A tryptophan, its broad indole ring offering a ready surface for packing, sits in a loop at the tail of our target, a hydroxylase from Pseudomonadota. We approached it with a nanobody. All the structures and binding outcomes here were computed predictions, not laboratory measurements.

The target: MSEADILDALHSVDDPEAGMSVVDLGLVYRVSASDNHVKVEMTMTSPACPLGDYLTDAVAEAVRRVSPDAEVEVVLVWDPPWTPERMSPEAQKRFGWTS

The starting nanobody: EVQLVESGGGLVRAGGSLRLSCAASLRTSAGTHIKMGWFRQDPGKEREFVAAINLNTGATSYPDSVKGRFTISKDNARNAVYLQMNNLKPEDTAVYYCAVKLLFLSTLKTEDYWGQGTQVTVSS

Modelled complex:
Amino acid sequence: MSEADILDALHSVDDPEAGMSVVDLGLVYRVSASDNHVKVEMTMTSPACPLGDYLTDAVAEAVRRVSPDAEVEVVLVWDPPWTPERMSPEAQKRFGWTS
Amino acid sequence: EVQLVESGGGLVRAGGSLRLSCAASLRTSAGTHIKMGWFRQDPGKEREFVAAINLNTGATSYPDSVKGRFTISKDNARNAVYLQMNNLKPEDTAVYYCAVKLLFLSTLKTEDYWGQGTQVTVSS
Repeated sequence: MSEADILDALHSVDDPEAGMSVVDLGLVYRVSASDNHVKVEMTMTSPACPLGDYLTDAVAEAVRRVSPDAEVEVVLVWDPPWTPERMSPEAQKRFGWTS
Repeated sequence: EVQLVESGGGLVRAGGSLRLSCAASLRTSAGTHIKMGWFRQDPGKEREFVAAINLNTGATSYPDSVKGRFTISKDNARNAVYLQMNNLKPEDTAVYYCAVKLLFLSTLKTEDYWGQGTQVTVSS
């Protein structure tokens, strides 16, 4: 299971406030995969965002669906801080941030 | 409500320069990102995007029509931005409106605010 395949699976995980995937929001900083371990380093738009446990759990479940034999670790990271420019161009357009 | 104070408009000959400024009554914070910039409009025409900057990150954006001639910069202490307009052309004549977009990071909600506008006239 490639890191790209895992990242593609994460497009199914939506932030319920934004209605957009964690990948489109630029919340996924790194995916690392080895034989039986997958690590996802991700962030939130703010430390005050209440969705941390929900989203980390949803990310872990999406990874397990496509890599059922792997141990899955999802870690919240805060450096660098998230900014709106991390969103995909399509996501930025939906928020009017590109113009 | 946010108040925007624009200044720096006026009359200038083609090839000349002007510097617009816009100050907002808000400060940047960890919980809110602020994008400020300018749009311009002639009467009876659609509003045109001119320049923007994220006050928290410094990221800038310009359309091709002004790239290389206009530069936006920020002063975070004043929640203010400046638009340096060089090599002005008669087609740059318009009312220039300051605009602010707030993005609240915990909810991803936005709010938009507009200034009253300042006239820029470029004579041939």

Residues are numbered straight along each chain, not by an antibody scheme. At the outset, the binder's H33, K35, N54, K101 and L103 gathered around that tryptophan, the target's W97. CDR2 met the target's T83 and E85, while CDR3 reached its T45, W82 and F95. Each mutant was built on the best design so far, the working design, and compared with it. Mutations always belong to the binder.

## Mutant 1

We began with I34F and L103H. In CDR1, I34 only grazed the target's W97; in CDR3, L103 lay against its W82, P84 and W97. The modelled interaction got weaker, and no reliable pose emerged. A polar histidine may have suited those rings poorly, or phenylalanine may have crowded CDR1.

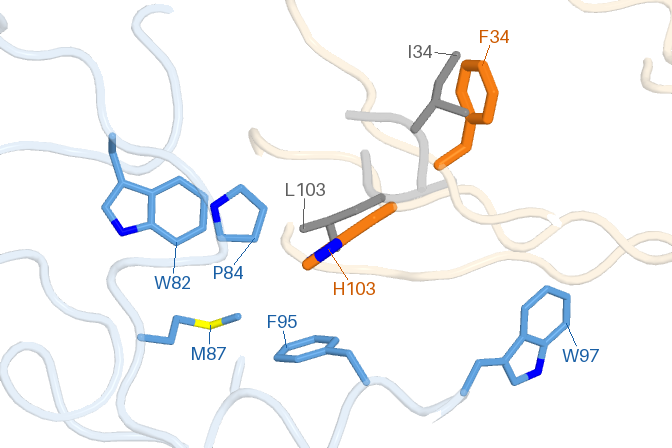
L103H and I34F near the target's W82, P84 and W97, with old side chains gray, new ones orange and target residues blue. Here and below, any dashes link polar atoms that lie close in one sampled model; a bond that most other predictions lack is treated as absent in the text.

## Mutant 2

L105I and T107S both fell in CDR3. L105 rested on the target's W82 and made a backbone hydrogen bond to its T45, while T107 brushed its E17. This pair weakened the modelled interaction and left the pose uncertain. Isoleucine branches right beside the backbone, which could have disturbed the approach to T45.

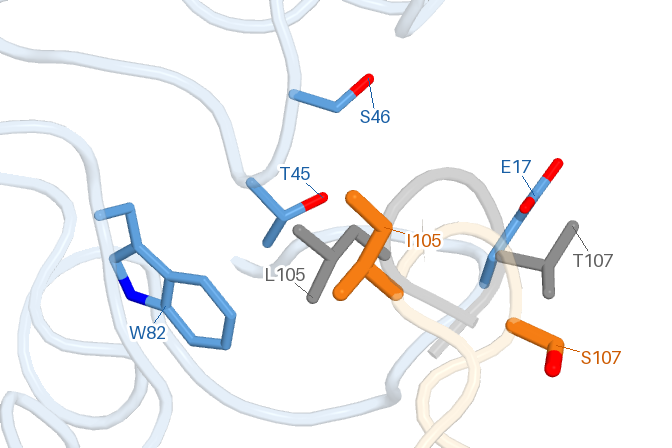
L105I and T107S with the target's E17, T45 and W82.

## Mutant 3

Next came H33Y and K101T. H33 in CDR1 touched the target's T83, P84 and W97, and K101 in CDR3 lay along its G96 and W97. The modelled interaction became far weaker. Without a dependable pose we could only speculate: threonine lacks lysine's reach, and tyrosine needs more room than histidine.

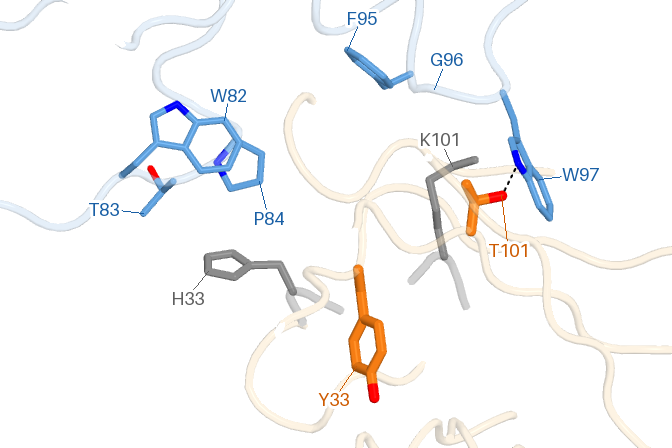
H33Y and K101T with the target's T83, P84, G96 and W97.

## Mutant 4

L105F and L108M replaced CDR3 leucines that shared the target's W82, with L108 also touching its T45 and F95. The result was a much weaker modelled interaction and no settled pose. Both replacements were hydrophobic, so this patch probably cared about shape as well as oiliness.

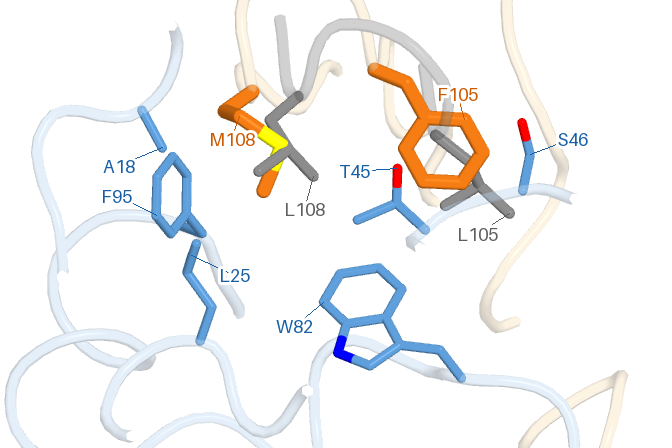
L108M and L105F with the target's T45, W82 and F95.

## Mutant 5

Here K35M accompanied L108N. K35 in CDR1 lay on the target's W97 and hydrogen-bonded to its backbone; L108 sat against its T45, W82 and F95. The modelled interaction weakened sharply, and the binder could not be placed with confidence. Asparagine would have brought a polar amide against aromatic rings, a plausible cost, though K35M may have contributed.

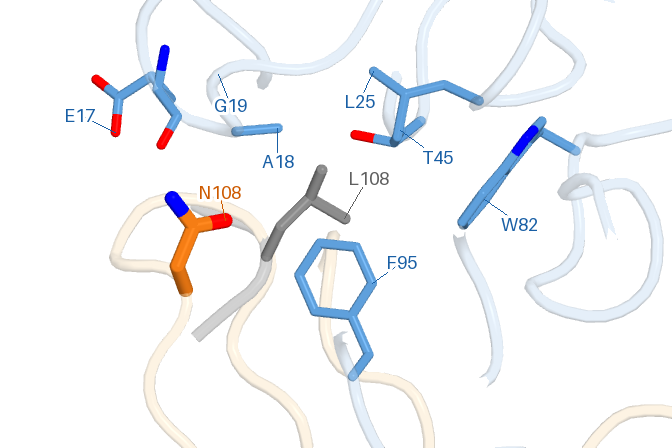
L108N, laid onto the earlier design's pose, with the target's T45, W82 and F95.

## Mutant 6

T57G and S106A both trimmed side chains. T57 in CDR2 rested on the target's T83, while S106 in CDR3 skimmed its T45, S46, C49 and P50. We got a weaker modelled interaction, with no trustworthy pose. Glycine leaves no side chain to meet T83 and may also have loosened CDR2.

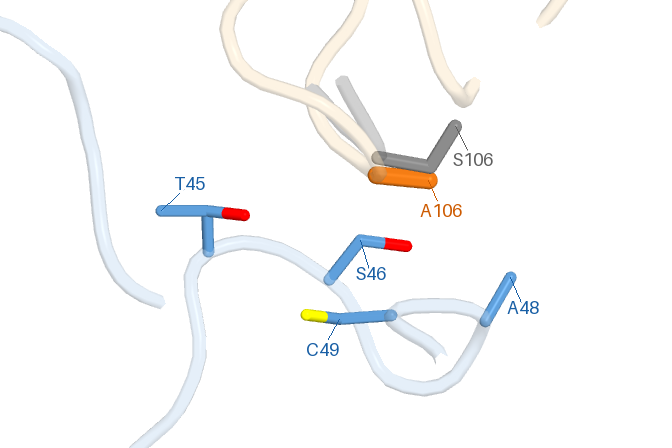
S106A with the target's T45, S46, A48 and C49.

## Mutant 7

I34V and L105G shortened the residue grazing the target's W97 and removed the side chain lying on its W82. The modelled interaction got stronger, and both mutations entered the working design.

V34 still only grazed W97, and G105 kept the backbone hydrogen bond to T45. The binder's H33 traded the target's T83 for W82, K35 lost its hydrogen bond to W97, and A59 left the target's E85. These contacts did not explain the gain, but they suggested that position 105 could hold T45 through its backbone alone.

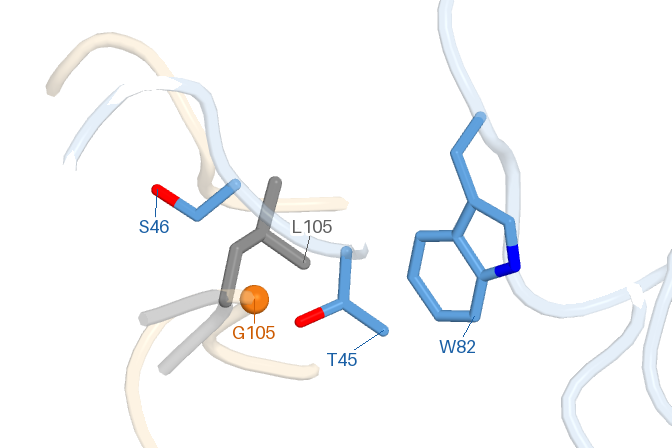
L105G with the target's T45, S46 and W82.

## Mutant 8

K35F and K101R changed lysines that both lay against the target's W97, with K101 by now also touching its G96 and hydrogen-bonding to that backbone. Together they strengthened the modelled interaction, so we carried both forward.

The pose shifted. F35 met the target's P84 and W97, and R101 stayed on W97 but left G96. The framework's F39 and F49 came onto W97 too, F49 also reaching the target's T98. Meanwhile the binder's L103 let go of W82 and W97, and L108 of F95. An aromatic cradle for the indole, with arginine's flat cationic tip nearby, probably outweighed those losses, though neither mutation was tested alone.

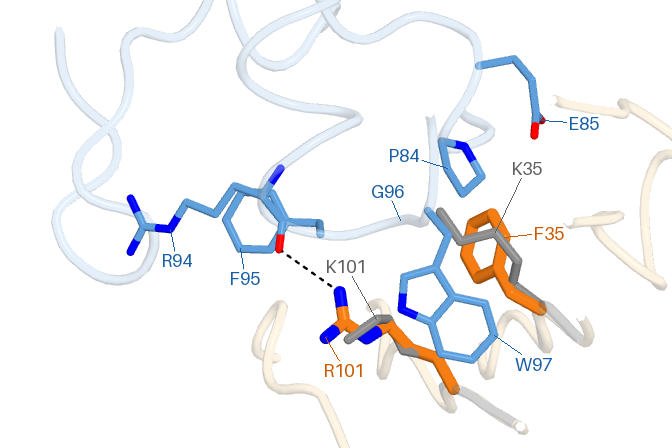
K101R and K35F, with the old binder laid onto the new pose, near the target's P84, G96 and W97.

## Mutant 9

We then made T57E and S106L. In the working design, T57 touched the target's T83 and E85, hydrogen-bonding to the latter, and S106 touched its A48. The modelled interaction came out weaker. E57 kept only T83, while L106 added the target's C49. Replacing a hydrogen-bond donor with a negative charge beside E85 likely cost more than the added packing returned.

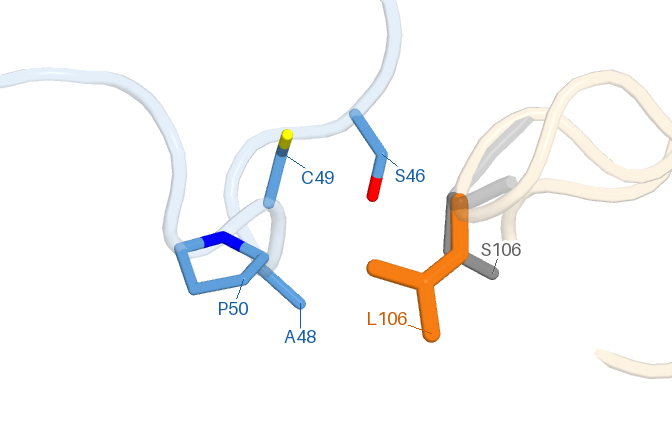
S106L with the target's A48, C49 and P50.

## Mutant 10

G105L and S106R altered neighbours in CDR3, where G105 held the target's T45 through its backbone and S106 touched its A48. A stronger modelled interaction followed, and this became the working design.

L105 kept the hydrogen bond and regained the target's W82, which the binder's L108 also now touched. H33 moved from W82 back to T83, and L103 lost a contact with the target's F95. R106 simply lay on A48, with no salt bridge. Covering W82 may have helped, but leucine had been dropped in an earlier improvement, so its value could depend on the pose, or the gain could belong to arginine.

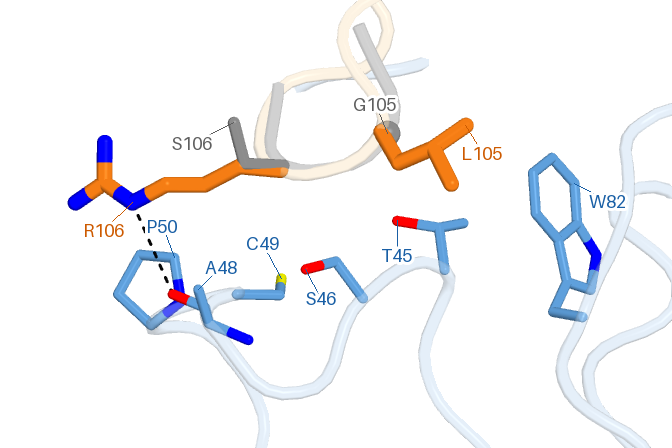
S106R and G105L with the target's T45, A48 and W82.

## Mutant 11

A59I enlarged a CDR2 residue that touched the target's E85, and V100G stripped a CDR3 residue that scarcely reached its W97. The modelled interaction was far weaker, with no credible pose. Isoleucine may have crowded the glutamate, or glycine may have removed support from the base of CDR3.

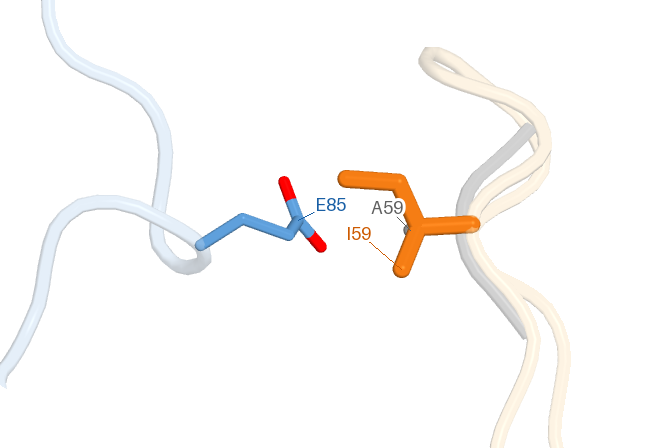
A59I, laid onto the earlier design's pose, beside the target's E85.

## Mutant 12

With L105P and L108I we returned to the leucines on the target's W82. L105 also hydrogen-bonded to its T45, and L108 touched its L25 and T45. The modelled interaction got much weaker.

P105 kept the backbone bond and rested on T45 instead of W82. I108 added the target's A18 and F95, while the binder's H33 lost T83 and T57 stopped packing on E85. Glycine had managed without W82, so proline's rigidity or isoleucine's branching seemed a likelier cause than that lost contact alone.

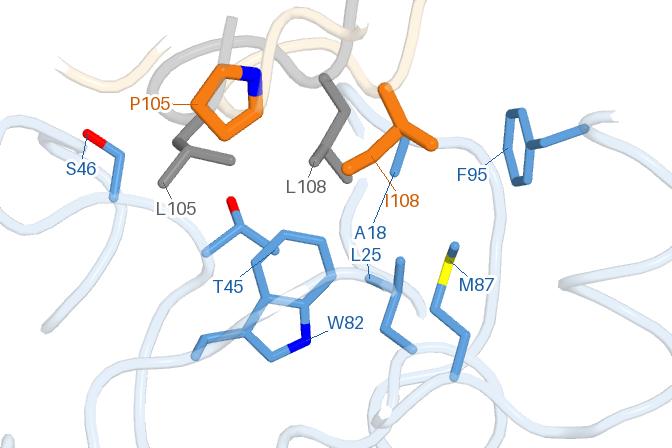
L108I and L105P with the target's A18, L25, T45, W82 and F95.

## Mutant 13

V100G appeared again, now with E111Q. V100 made only glancing contact with the target's W97, and E111, also in CDR3, had no steady partner on the target. Once more the modelled interaction weakened greatly and the pose was unresolved. Two large losses sharing V100G hinted that this valine supported the loop from within.

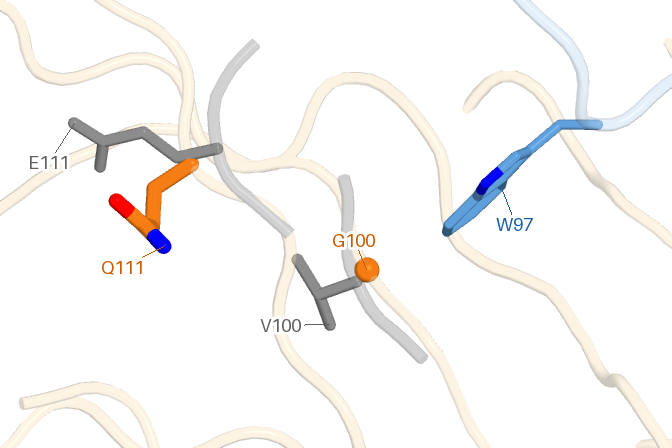
V100G and E111Q, laid onto the earlier design's pose, with the target's W97.

## Mutant 14

F35Y and A99T each added a hydroxyl near the target's W97, which both F35 and CDR3's A99 touched; F35 also met its P84. That made the modelled interaction weaker. Both new residues kept those contacts, and the binder's S61 gained a hydrogen bond to the W97 backbone, but L105 came off the target's W82. Extra bulk and polarity around the indole may have nudged the binder out of place.

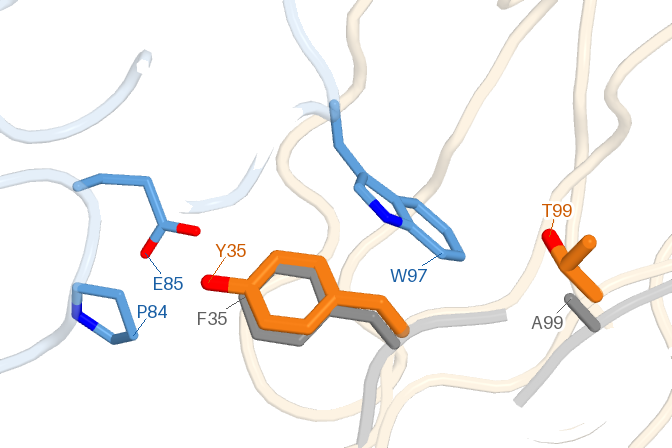
F35Y and A99T with the target's P84, E85 and W97.

## Mutant 15

R101S came paired with T107I. R101 lay on the target's W97 and by this stage hydrogen-bonded to the backbone of its F95; T107 just brushed its E17. The modelled interaction turned far weaker, leaving no firm pose. As with threonine earlier, a short side chain at 101 probably could not reach along this stretch of the target.

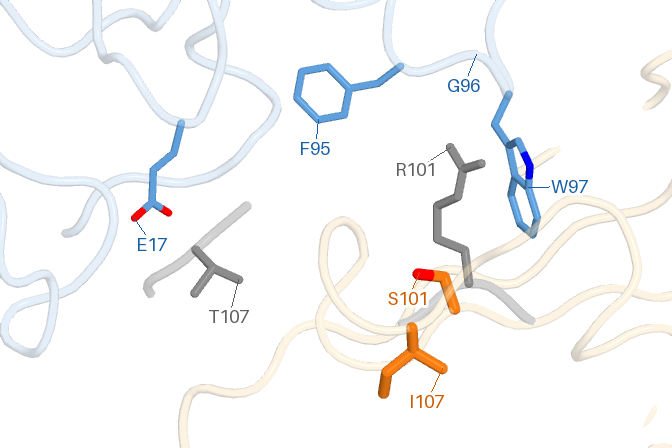
R101S and T107I, laid onto the earlier design's pose, with the target's E17, F95 and W97.

## Mutant 16

A59K and L108T changed the alanine against the target's E85 and the leucine against its L25, T45 and W82. A weaker modelled interaction resulted. K59 touched E85 without forming a salt bridge. T108 kept T45 and gained the target's A18 but lost L25 and W82, while the binder's F35 and R101 picked up packing on the target's F95. Threonine was probably too small and polar to stand in for leucine.

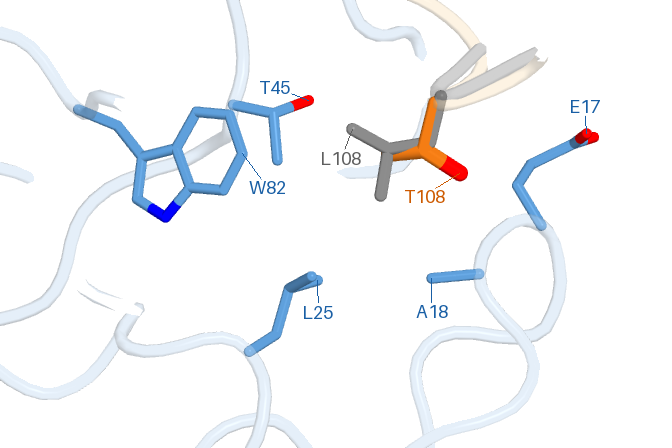
L108T with the target's A18, L25, T45 and W82.

## Mutant 17

T57Q and L103F replaced the threonine that touched the target's T83 and hydrogen-bonded to its E85, and the leucine resting on its P84. The modelled interaction grew much weaker. Q57 kept T83 but lost E85, as glutamate had, while F103 spread across the target's W82, P84, M87 and F95. That broader contact did not rescue the pair; the lost hydrogen bond or an awkward fit of the ring could have been responsible.

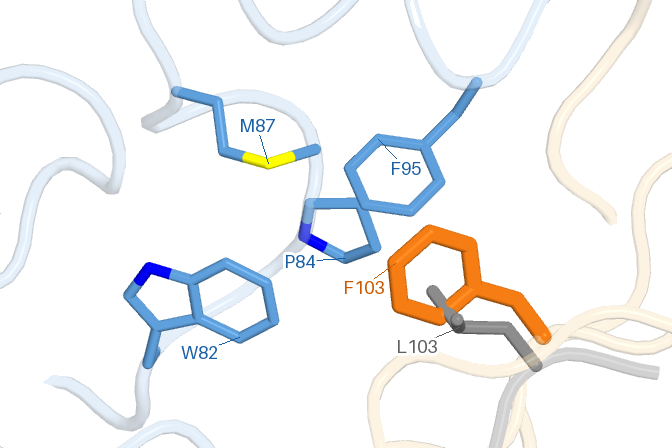
L103F with the target's W82, P84, M87 and F95.

## What the target wanted

The best design overall was mutant 10, carrying I34V, K35F, K101R and S106R, with leucine restored at 105. Its modelled interaction was far stronger than the start's, and its predicted interface was moderately confident.

The final nanobody: EVQLVESGGGLVRAGGSLRLSCAASLRTSAGTHVFMGWFRQDPGKEREFVAAINLNTGATSYPDSVKGRFTISKDNARNAVYLQMNNLKPEDTAVYYCAVRLLFLRTLKTEDYWGQGTQVTVSS

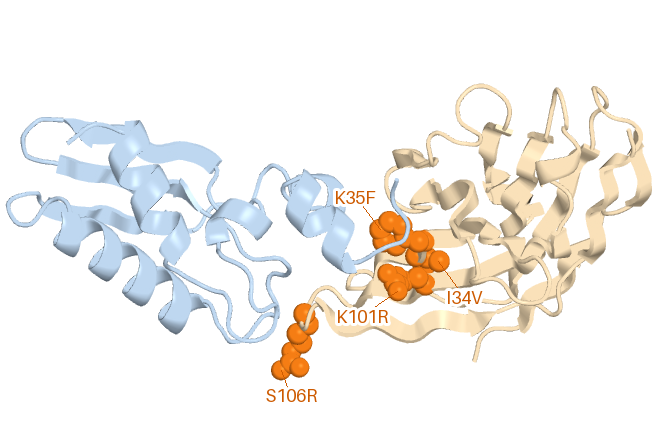
The final complex, with the target pale blue, the binder pale orange and side chains that differ from the start as orange spheres.

Since mutations always came in pairs, the lessons for single positions were inferences. The predictions favored enclosing the target's W97 with the binder's aromatic F35, F39 and F49, small A52 and A99, and a long, positive R101 that also reached the F95 backbone. They favored H33 and L103 against the target's P84, and short polar residues, N54 and T57, hydrogen-bonding to its E85 beside a small A59. Farther along CDR3, they favored a backbone hydrogen bond from 105 to the target's T45, leucines at 105 and 108 over its W82, and R106 on its A48.

The predictions went against mutants that shortened 101, put glycine at 100, added hydroxyls around W97, enlarged 59, or replaced T57, L103 or L108. At 105, glycine was tolerated, whereas isoleucine, phenylalanine and proline appeared only in losses. Touching more of the target was not enough: shape and loop support seemed to matter as well.